User: The target is a STAS/SEC14 domain-containing protein from Adhaeribacter, and the binder is a 65-residue minibinder.

Target sequence: MSYKLNLTLVYSSEFIKIEADREQDYLLATWLQQPTSATFREQLQWVTDYALANHINKALFDIRERAYLEVVDQNWLMREIMPLFKENNLRFAYLISKTTLAAMDIFRIQAAVEANMPGKNQMELNTFLNKDEAINWLMQTR

Starting binder sequence: MSENYSDRELVKMFLAETFEIYDAYRAAHPDEPDPQAPWDNPDFVEEVYRKQGEFKERYADQLEQ

Backbone model:
Amino acid sequence: MSYKLNLTLVYSSEFIKIEADREQDYLLATWLQQPTSATFREQLQWVTDYALANHINKALFDIRERAYLEVVDQNWLMREIMPLFKENNLRFAYLISKTTLAAMDIFRIQAAVEANMPGKNQMELNTFLNKDEAINWLMQTR
Amino acid sequence: MSENYSDRELVKMFLAETFEIYDAYRAAHPDEPDPQAPWDNPDFVEEVYRKQGEFKERYADQLEQ
């Protein structure tokens, strides 16, 4: 089943496009090309700040053009970004291409989500090769 | 090769094979409580990248479409 989303562009650079549907509490972050470490951290921080300030609880990260992250950037992500969502019921999805399937960060973040303690708030993560499947999963009633 | 896996199956197989390495590391380091500690070990990181490369070669025809 395909969802009709009403996306508004909220941020744009040569590296990332960020769109939101505020009625659905949904965010789409589309990486447009491979960033440097500094650009990755700066612009992911922006996405994170926006999502928290606007109570986004469903996010699609289209990383088909951002093929990899250096381990040091993965360390940063785990230490500085992931804990900010600890008390949210955030459901998020990666949209990957077959060429980005081998990205270390997909596995690492899946492992972090699965290691979460049982509790009141749970993050959910799935990875998809098909955008409609990702959106359908994101929009499922819990 | 006559095997043909769906996109969903390939993602699940990829993650499952990678998790085998992670689970083996955790079993070999039972005194380490931090689930992120393996990524501080360069030998673990190298092994994961090697396995991922082997996966990509094994399913190259399906992954290059």

Where do they meet?

Model: The binder's three helices cover a site that includes the target's loop from Lys98 to Ala103, a helical stretch from Met104 to Ala115, and a strand and loop from Thr127 to Leu129. All structures and binding outcomes here are computed, not measured. Each design is compared with the template, meaning the best design so far. Residues numbered above 65 always belong to the target, and the others discussed belong to the binder.

User: In the binder's first helix, Val11 rests against target Thr127 and Leu129. Is valine 11 to isoleucine an upgrade for binding?

Model: No, it's predicted to be a sideways move. Isoleucine keeps both contacts and reaches Phe128, but its extra carbon seems to add little. The starting design remains the template.

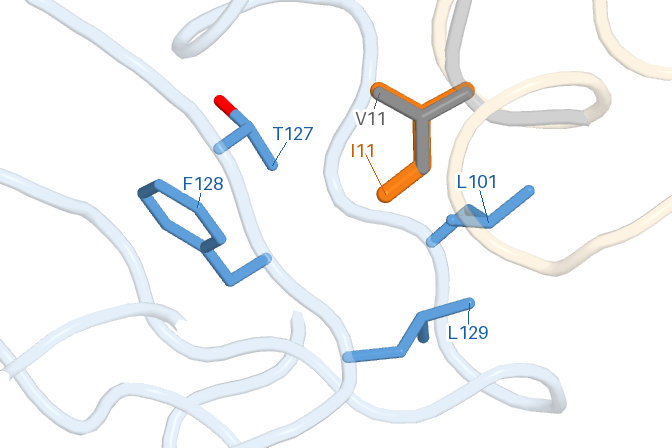
Valine 11 to isoleucine, with the old side chain gray, the new one orange, and target Leu101, Thr127, Phe128 and Leu129 blue. Each close-up shows one of several predicted models, with close polar atoms joined by dashes; some don't hold up in repeat predictions, and the text doesn't count them.

User: One turn along, Leu15 touches target Phe107. Does leucine 15 to phenylalanine leave binding intact?

Model: Yes, and it improves predicted binding. The ring meets Ile106, Gln110 and Thr127 as well as Phe107, probably filling space between the target's helix and strand. Binder Lys56 also gains a hydrogen bond to the backbone of Thr99. This design becomes the template.

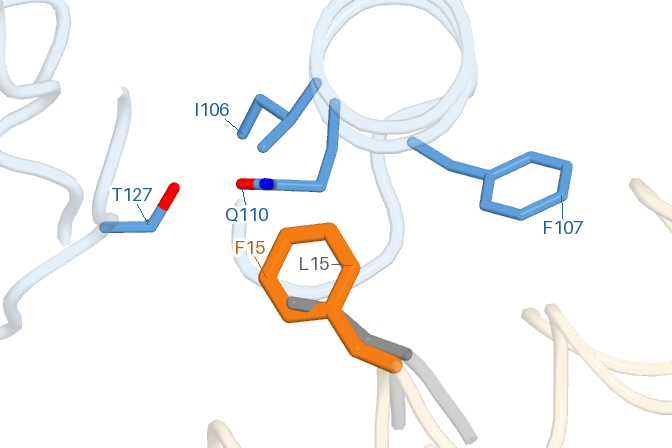
Leucine 15 to phenylalanine, with target Ile106, Phe107, Gln110 and Thr127.

User: Gln36, in the second helix, touches target Met78 and hydrogen-bonds to Arg108. Does glutamine 36 to tryptophan reduce affinity?

Model: Yes, computed affinity seems to decrease, so glutamine stays. Tryptophan contacts Met78, Ala111 and Ala112 but gives up the hydrogen bond. Elsewhere, binder Tyr22 leaves Phe107 and Gln62 loses its bond to Lys98, suggesting that the bulky ring shifts how the binder sits.

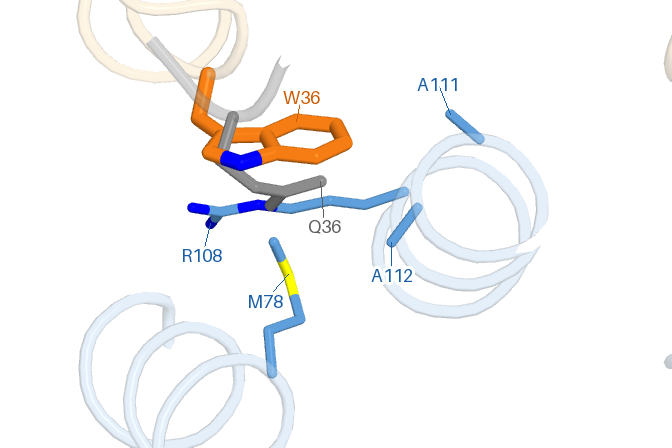
Glutamine 36 to tryptophan, with target Met78, Arg108, Ala111 and Ala112.

User: In the third helix, Val48 contacts target Met104 and Phe107, while Gln52 contacts Ala102. Is valine 48 to serine with glutamine 52 to histidine an upgrade?

Model: No, the pair is a sideways move in the predictions and isn't kept. Serine retains only Met104, and binder Val11 loses Thr127. Histidine touches Ala102, Met104 and Phe107 and hydrogen-bonds to the Ala102 backbone. Gains and losses may cancel, though neither substitution is seen alone.

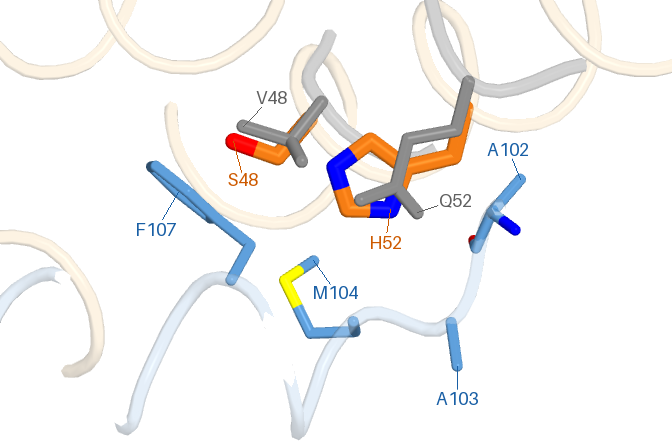
Valine 48 to serine and glutamine 52 to histidine, with target Ala102, Ala103, Met104 and Phe107.

User: Pro35, in a binder loop, lies against target Ala115. Does proline 35 to valine leave binding intact?

Model: Yes, modelled binding is essentially untouched. Valine makes the same contact, although binder Phe15 loses Gln110. Either small nonpolar side chain appears adequate here, and the template keeps proline.

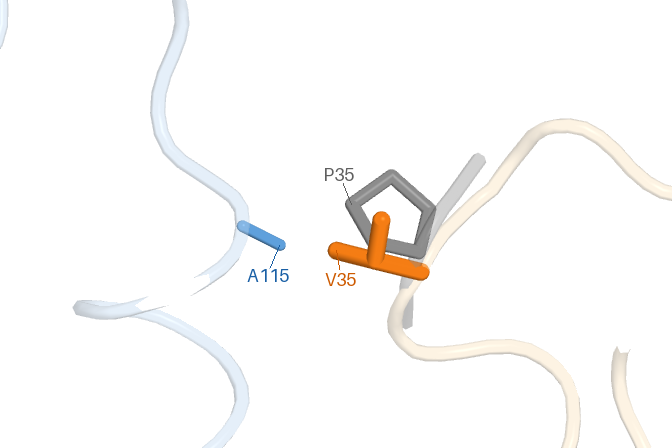
Proline 35 to valine, beside target Ala115.

User: Asp7, in the first helix, forms a salt bridge with target Lys98 and touches Leu129. Does aspartate 7 to isoleucine reduce affinity?

Model: Yes, predicted affinity drops, and aspartate stays. Isoleucine still touches Leu129 but has no charge to pair with the lysine, which is the likely cost. Binder Phe15, Pro35 and Phe55 also lose their respective contacts with Gln110, Ala115 and Leu101.

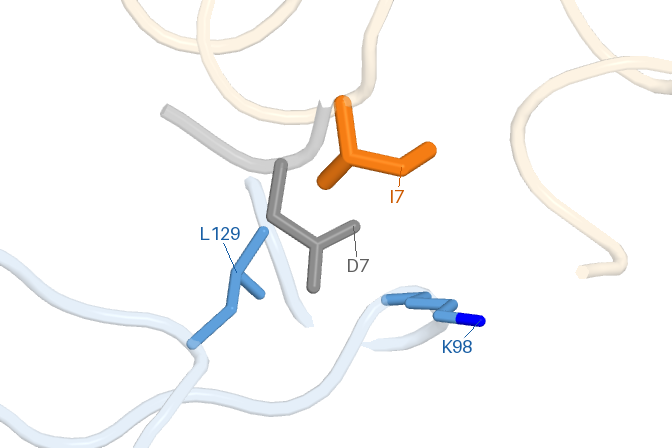
Aspartate 7 to isoleucine, with target Lys98 and Leu129.

User: Thr18, also in the first helix, sits against target Phe107. Is threonine 18 to leucine an upgrade over the template?

Model: Yes, it's a large predicted upgrade, and it is carried forward. Leucine has the same partner, but a larger, fully nonpolar side chain probably suits that aromatic ring better than threonine with its hydroxyl. Other contacts shift too. Binder Asp7 reaches Asn130, Phe15 trades Gln110 for Ala103, and Gln36 bonds to the Arg108 backbone, while Phe14 and Gln52 leave Ala102.

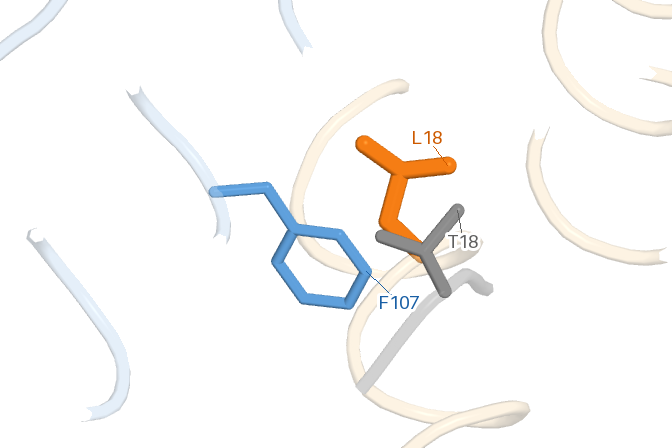
Threonine 18 to leucine, beside target Phe107.

User: Arg8, in the same helix, leans on target Phe128. Does arginine 8 to glutamine leave binding intact?

Model: Yes, computed binding hardly changes. Glutamine only grazes Phe128 and Glu133, so the arginine contact seems to contribute little. The template is unchanged.

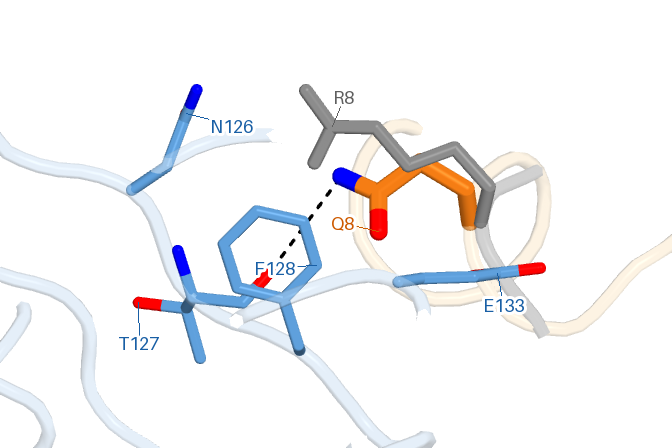
Arginine 8 to glutamine, with target Asn126, Thr127, Phe128 and Glu133.

User: Val45, in the third helix, only just reaches target Met104. Does valine 45 to methionine reduce affinity?

Model: No, predicted affinity seems steady. The longer side chain settles against Met104, but the added contact brings no evident benefit, so valine stays.

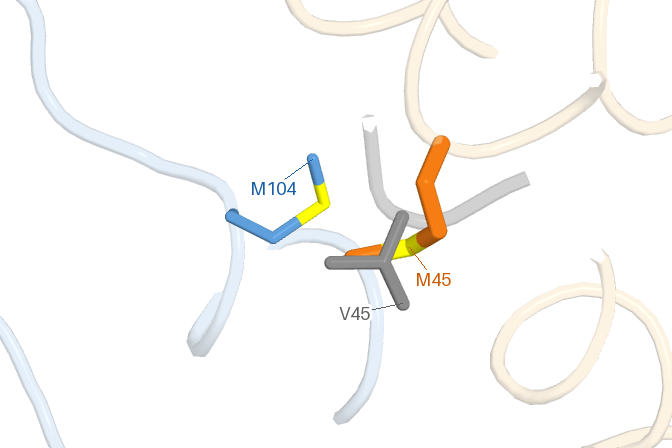
Valine 45 to methionine, beside target Met104.

User: Back at Arg8 and its contact with target Phe128, is arginine 8 to asparagine an upgrade?

Model: No, it's modelled as a sideways move and isn't adopted. Like glutamine, asparagine merely brushes Phe128 and Glu133, which again suggests a tolerant position.

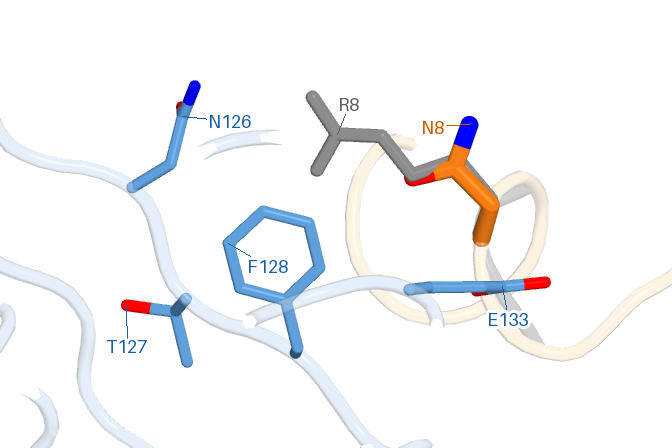
Arginine 8 to asparagine, with target Asn126, Thr127, Phe128 and Glu133.

User: Phe19, in the first helix, contacts target Phe107, Gln110 and Ala111, and Phe44, in the third, also meets Phe107. Does phenylalanine 19 to tyrosine with phenylalanine 44 to valine leave binding intact?

Model: No, the pair severely impairs predicted binding, so both phenylalanines stay. Tyrosine keeps Phe107 and Ala111 and hydrogen-bonds to Glu114, while valine has no stable contact. Binder Val48 loses Phe107 and Trp39 loses Ala111, though Phe15, Val45 and Gln52 gain contacts. Thinner packing around Phe107 may be responsible, but the blame can't be assigned to either substitution.

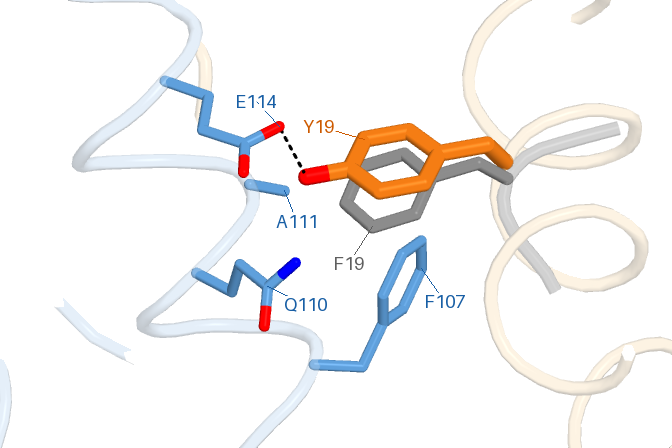
Phenylalanine 19 to tyrosine, with target Phe107, Gln110, Ala111 and Glu114.

User: Asp7 now touches target Leu129 and Asn130 while pairing with Lys98. Does aspartate 7 to arginine reduce affinity?

Model: Yes, affinity is expected to decrease, and the template stands. Arginine holds only Leu129. It removes the salt bridge and brings a positive charge toward the lysine, which plausibly explains the loss.

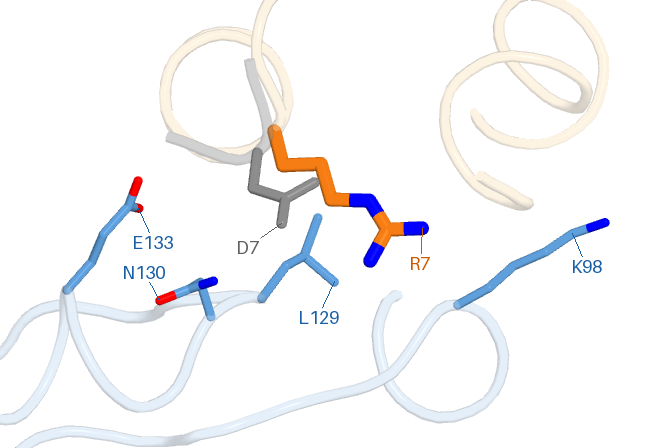
Aspartate 7 to arginine, with target Lys98, Leu129, Asn130 and Glu133.

User: Gln36 touches target Met78 and bonds to both the side chain and backbone of Arg108. Leu63, in the third helix, contacts Lys98 and Leu101. Is glutamine 36 to arginine with leucine 63 to tyrosine an upgrade?

Model: No, it's a large predicted downgrade, and neither is kept. Tyrosine retains leucine's partners, but arginine finds no lasting contact, and binder Asp7, Phe15 and Trp39 lose some packing. Repulsion from target Arg108 is a reasonable guess, although this design doesn't separate the two substitutions.

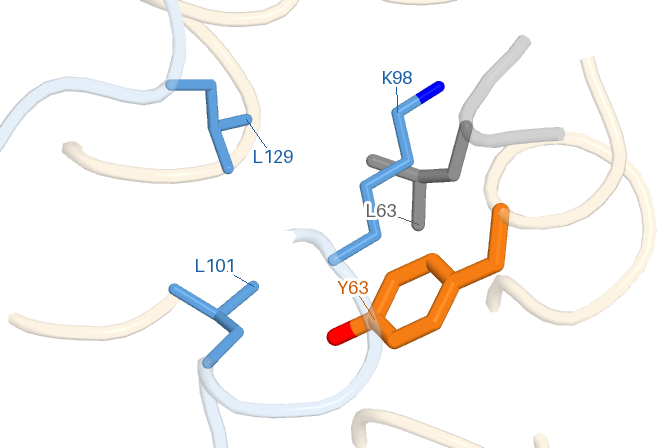
Leucine 63 to tyrosine, with target Lys98, Leu101 and Leu129.

User: Phe19 spans target Phe107, Gln110 and Ala111. Does phenylalanine 19 to leucine, by itself, leave binding intact?

Model: No, it impairs modelled binding. Leucine reaches only Phe107, binder Phe44 loses that same residue, and Gln36 loses its bond to the Arg108 backbone. The broad ring seems to cover this part of the helix better, and it stays.

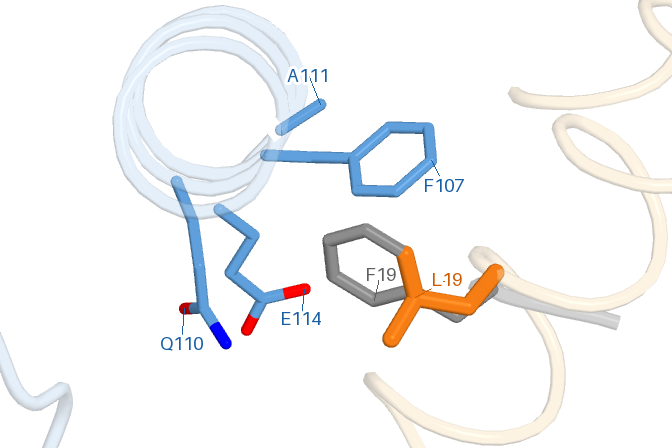
Phenylalanine 19 to leucine, with target Phe107, Gln110, Ala111 and Glu114.

User: With Asp7 still bridging to target Lys98 and touching Leu129 and Asn130, does aspartate 7 to glutamate reduce affinity?

Model: No, computed affinity seems steady. Glutamate preserves the salt bridge and the Leu129 contact, though it loses Asn130 and lies near the similarly charged Glu133. Negative charge appears to matter more than length here. The template keeps aspartate.

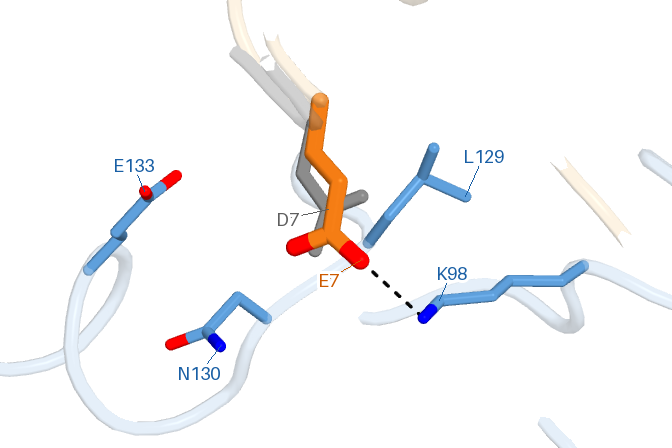
Aspartate 7 to glutamate, with target Lys98, Leu129, Asn130 and Glu133.

User: Starting from those same Asp7 contacts, is aspartate 7 to isoleucine an upgrade now that the template carries Leu18?

Model: No, it's a large downgrade in the predictions and is dropped. Isoleucine lies against Lys98, Leu101 and Leu129 without a salt bridge. Binder Phe14 loses Leu101, and Phe15 exchanges Ala103 and Thr127 for Gln110. New contacts from Leu18 to Met104 and Tyr49 to Gln74 apparently can't make up for the missing charge pair.

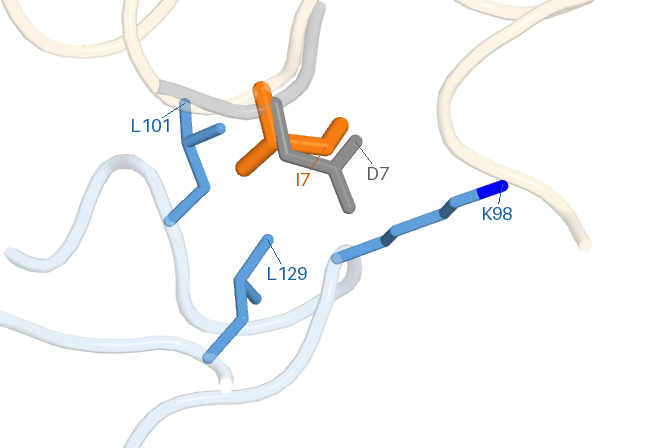
Aspartate 7 to isoleucine, with the old binder laid onto the new pose beside target Lys98, Leu101 and Leu129.

User: Trp39, in the second helix, contacts target Met104, Phe107, Arg108 and Ala111. Does tryptophan 39 to phenylalanine leave binding intact?

Model: Yes, predicted binding is essentially untouched. Phenylalanine reaches all the same residues, so a smaller aromatic side chain seems sufficient. Tryptophan remains in the template.

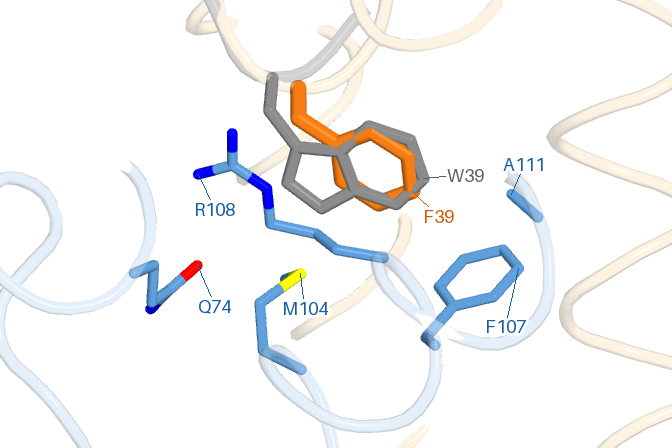
Tryptophan 39 to phenylalanine, with target Gln74, Met104, Phe107, Arg108 and Ala111.

User: Arg8 rests on target Phe128, and Gln36 touches Met78 and hydrogen-bonds to Arg108. Does arginine 8 to glutamine with glutamine 36 to leucine reduce affinity?

Model: No, computed affinity seems to increase, and both substitutions enter the template. Leucine fits against Met78, Arg108, Ala111 and Ala112. The Gln8 backbone hydrogen-bonds to Glu133, while binder Asp7 adds packing against Lys98 and a hydrogen bond to Asn130. Since Gln8 alone makes little difference, leucine probably drives the gain, though the two may cooperate. This largely nonpolar patch seems to suit a medium-sized hydrophobic residue, where tryptophan may be too bulky.

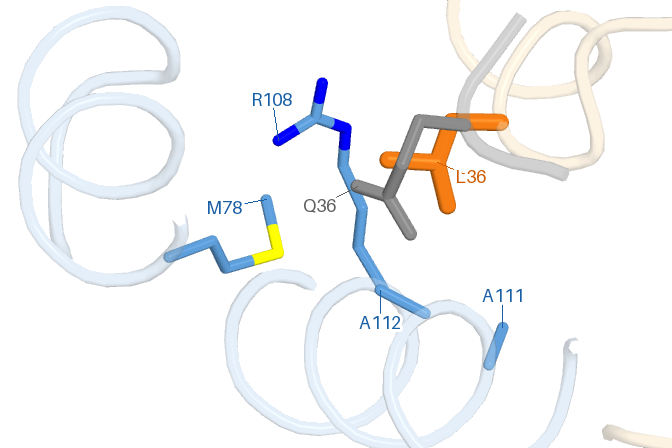
Glutamine 36 to leucine, with target Met78, Arg108, Ala111 and Ala112.

User: Gln8 has that backbone bond to target Glu133, and nearby Leu10 skims Leu129. Is glutamine 8 to tyrosine with leucine 10 to valine an upgrade?

Model: No, it's a predicted sideways move, and the template stands. Tyrosine keeps the backbone bond and adds Phe128, while valine sits against Leu129. Binder Tyr59 gains Lys98 and Leu129, but Asp7 loses its packing against Lys98, and Phe55 and Lys56 leave Leu101. These shifts may offset one another.

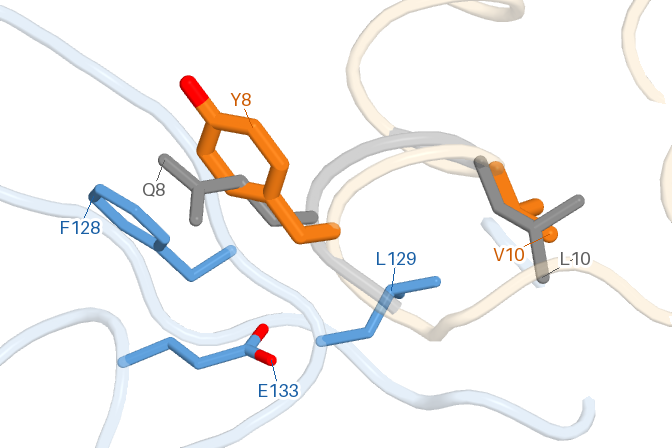
Glutamine 8 to tyrosine and leucine 10 to valine, with target Phe128, Leu129 and Glu133.

User: Which design is best overall?

Model: The one combining arginine 8 to glutamine, leucine 15 to phenylalanine, threonine 18 to leucine and glutamine 36 to leucine. It is predicted to bind far better than the starting design, and its interface is modelled with confidence.

Final binder sequence: MSENYSDQELVKMFFAELFEIYDAYRAAHPDEPDPLAPWDNPDFVEEVYRKQGEFKERYADQLEQ

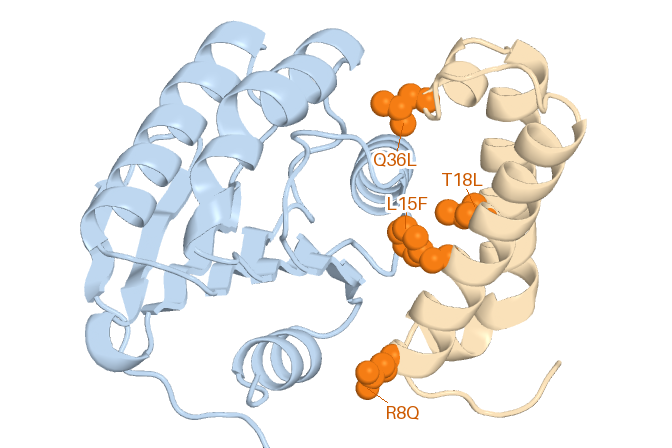
The whole final complex, with the target pale blue, the binder pale orange, and side chains that differ from the start as orange spheres.

User: What does this target want from a binder?

Model: The predictions favor a hydrophobic cluster around target Phe107. On the binder, that means phenylalanine at 15 and 19 and leucine at 18, supported by Tyr22, Phe44, Val48 and either tryptophan or phenylalanine at 39. They also favor a medium-sized nonpolar residue at 36, facing target Met78, Ala111 and Ala112, and aspartate or glutamate at 7 to pair with target Lys98.

They argue against removing that negative charge, shrinking Phe19 to leucine or placing tryptophan at 36. Tyr19 with Val44 and Arg36 with Tyr63 are strongly disfavored as pairs. Binder positions 8, 11, 35 and 45 tolerate the substitutions tried, and extra contacts at 11 or 45 are not enough to improve predicted binding.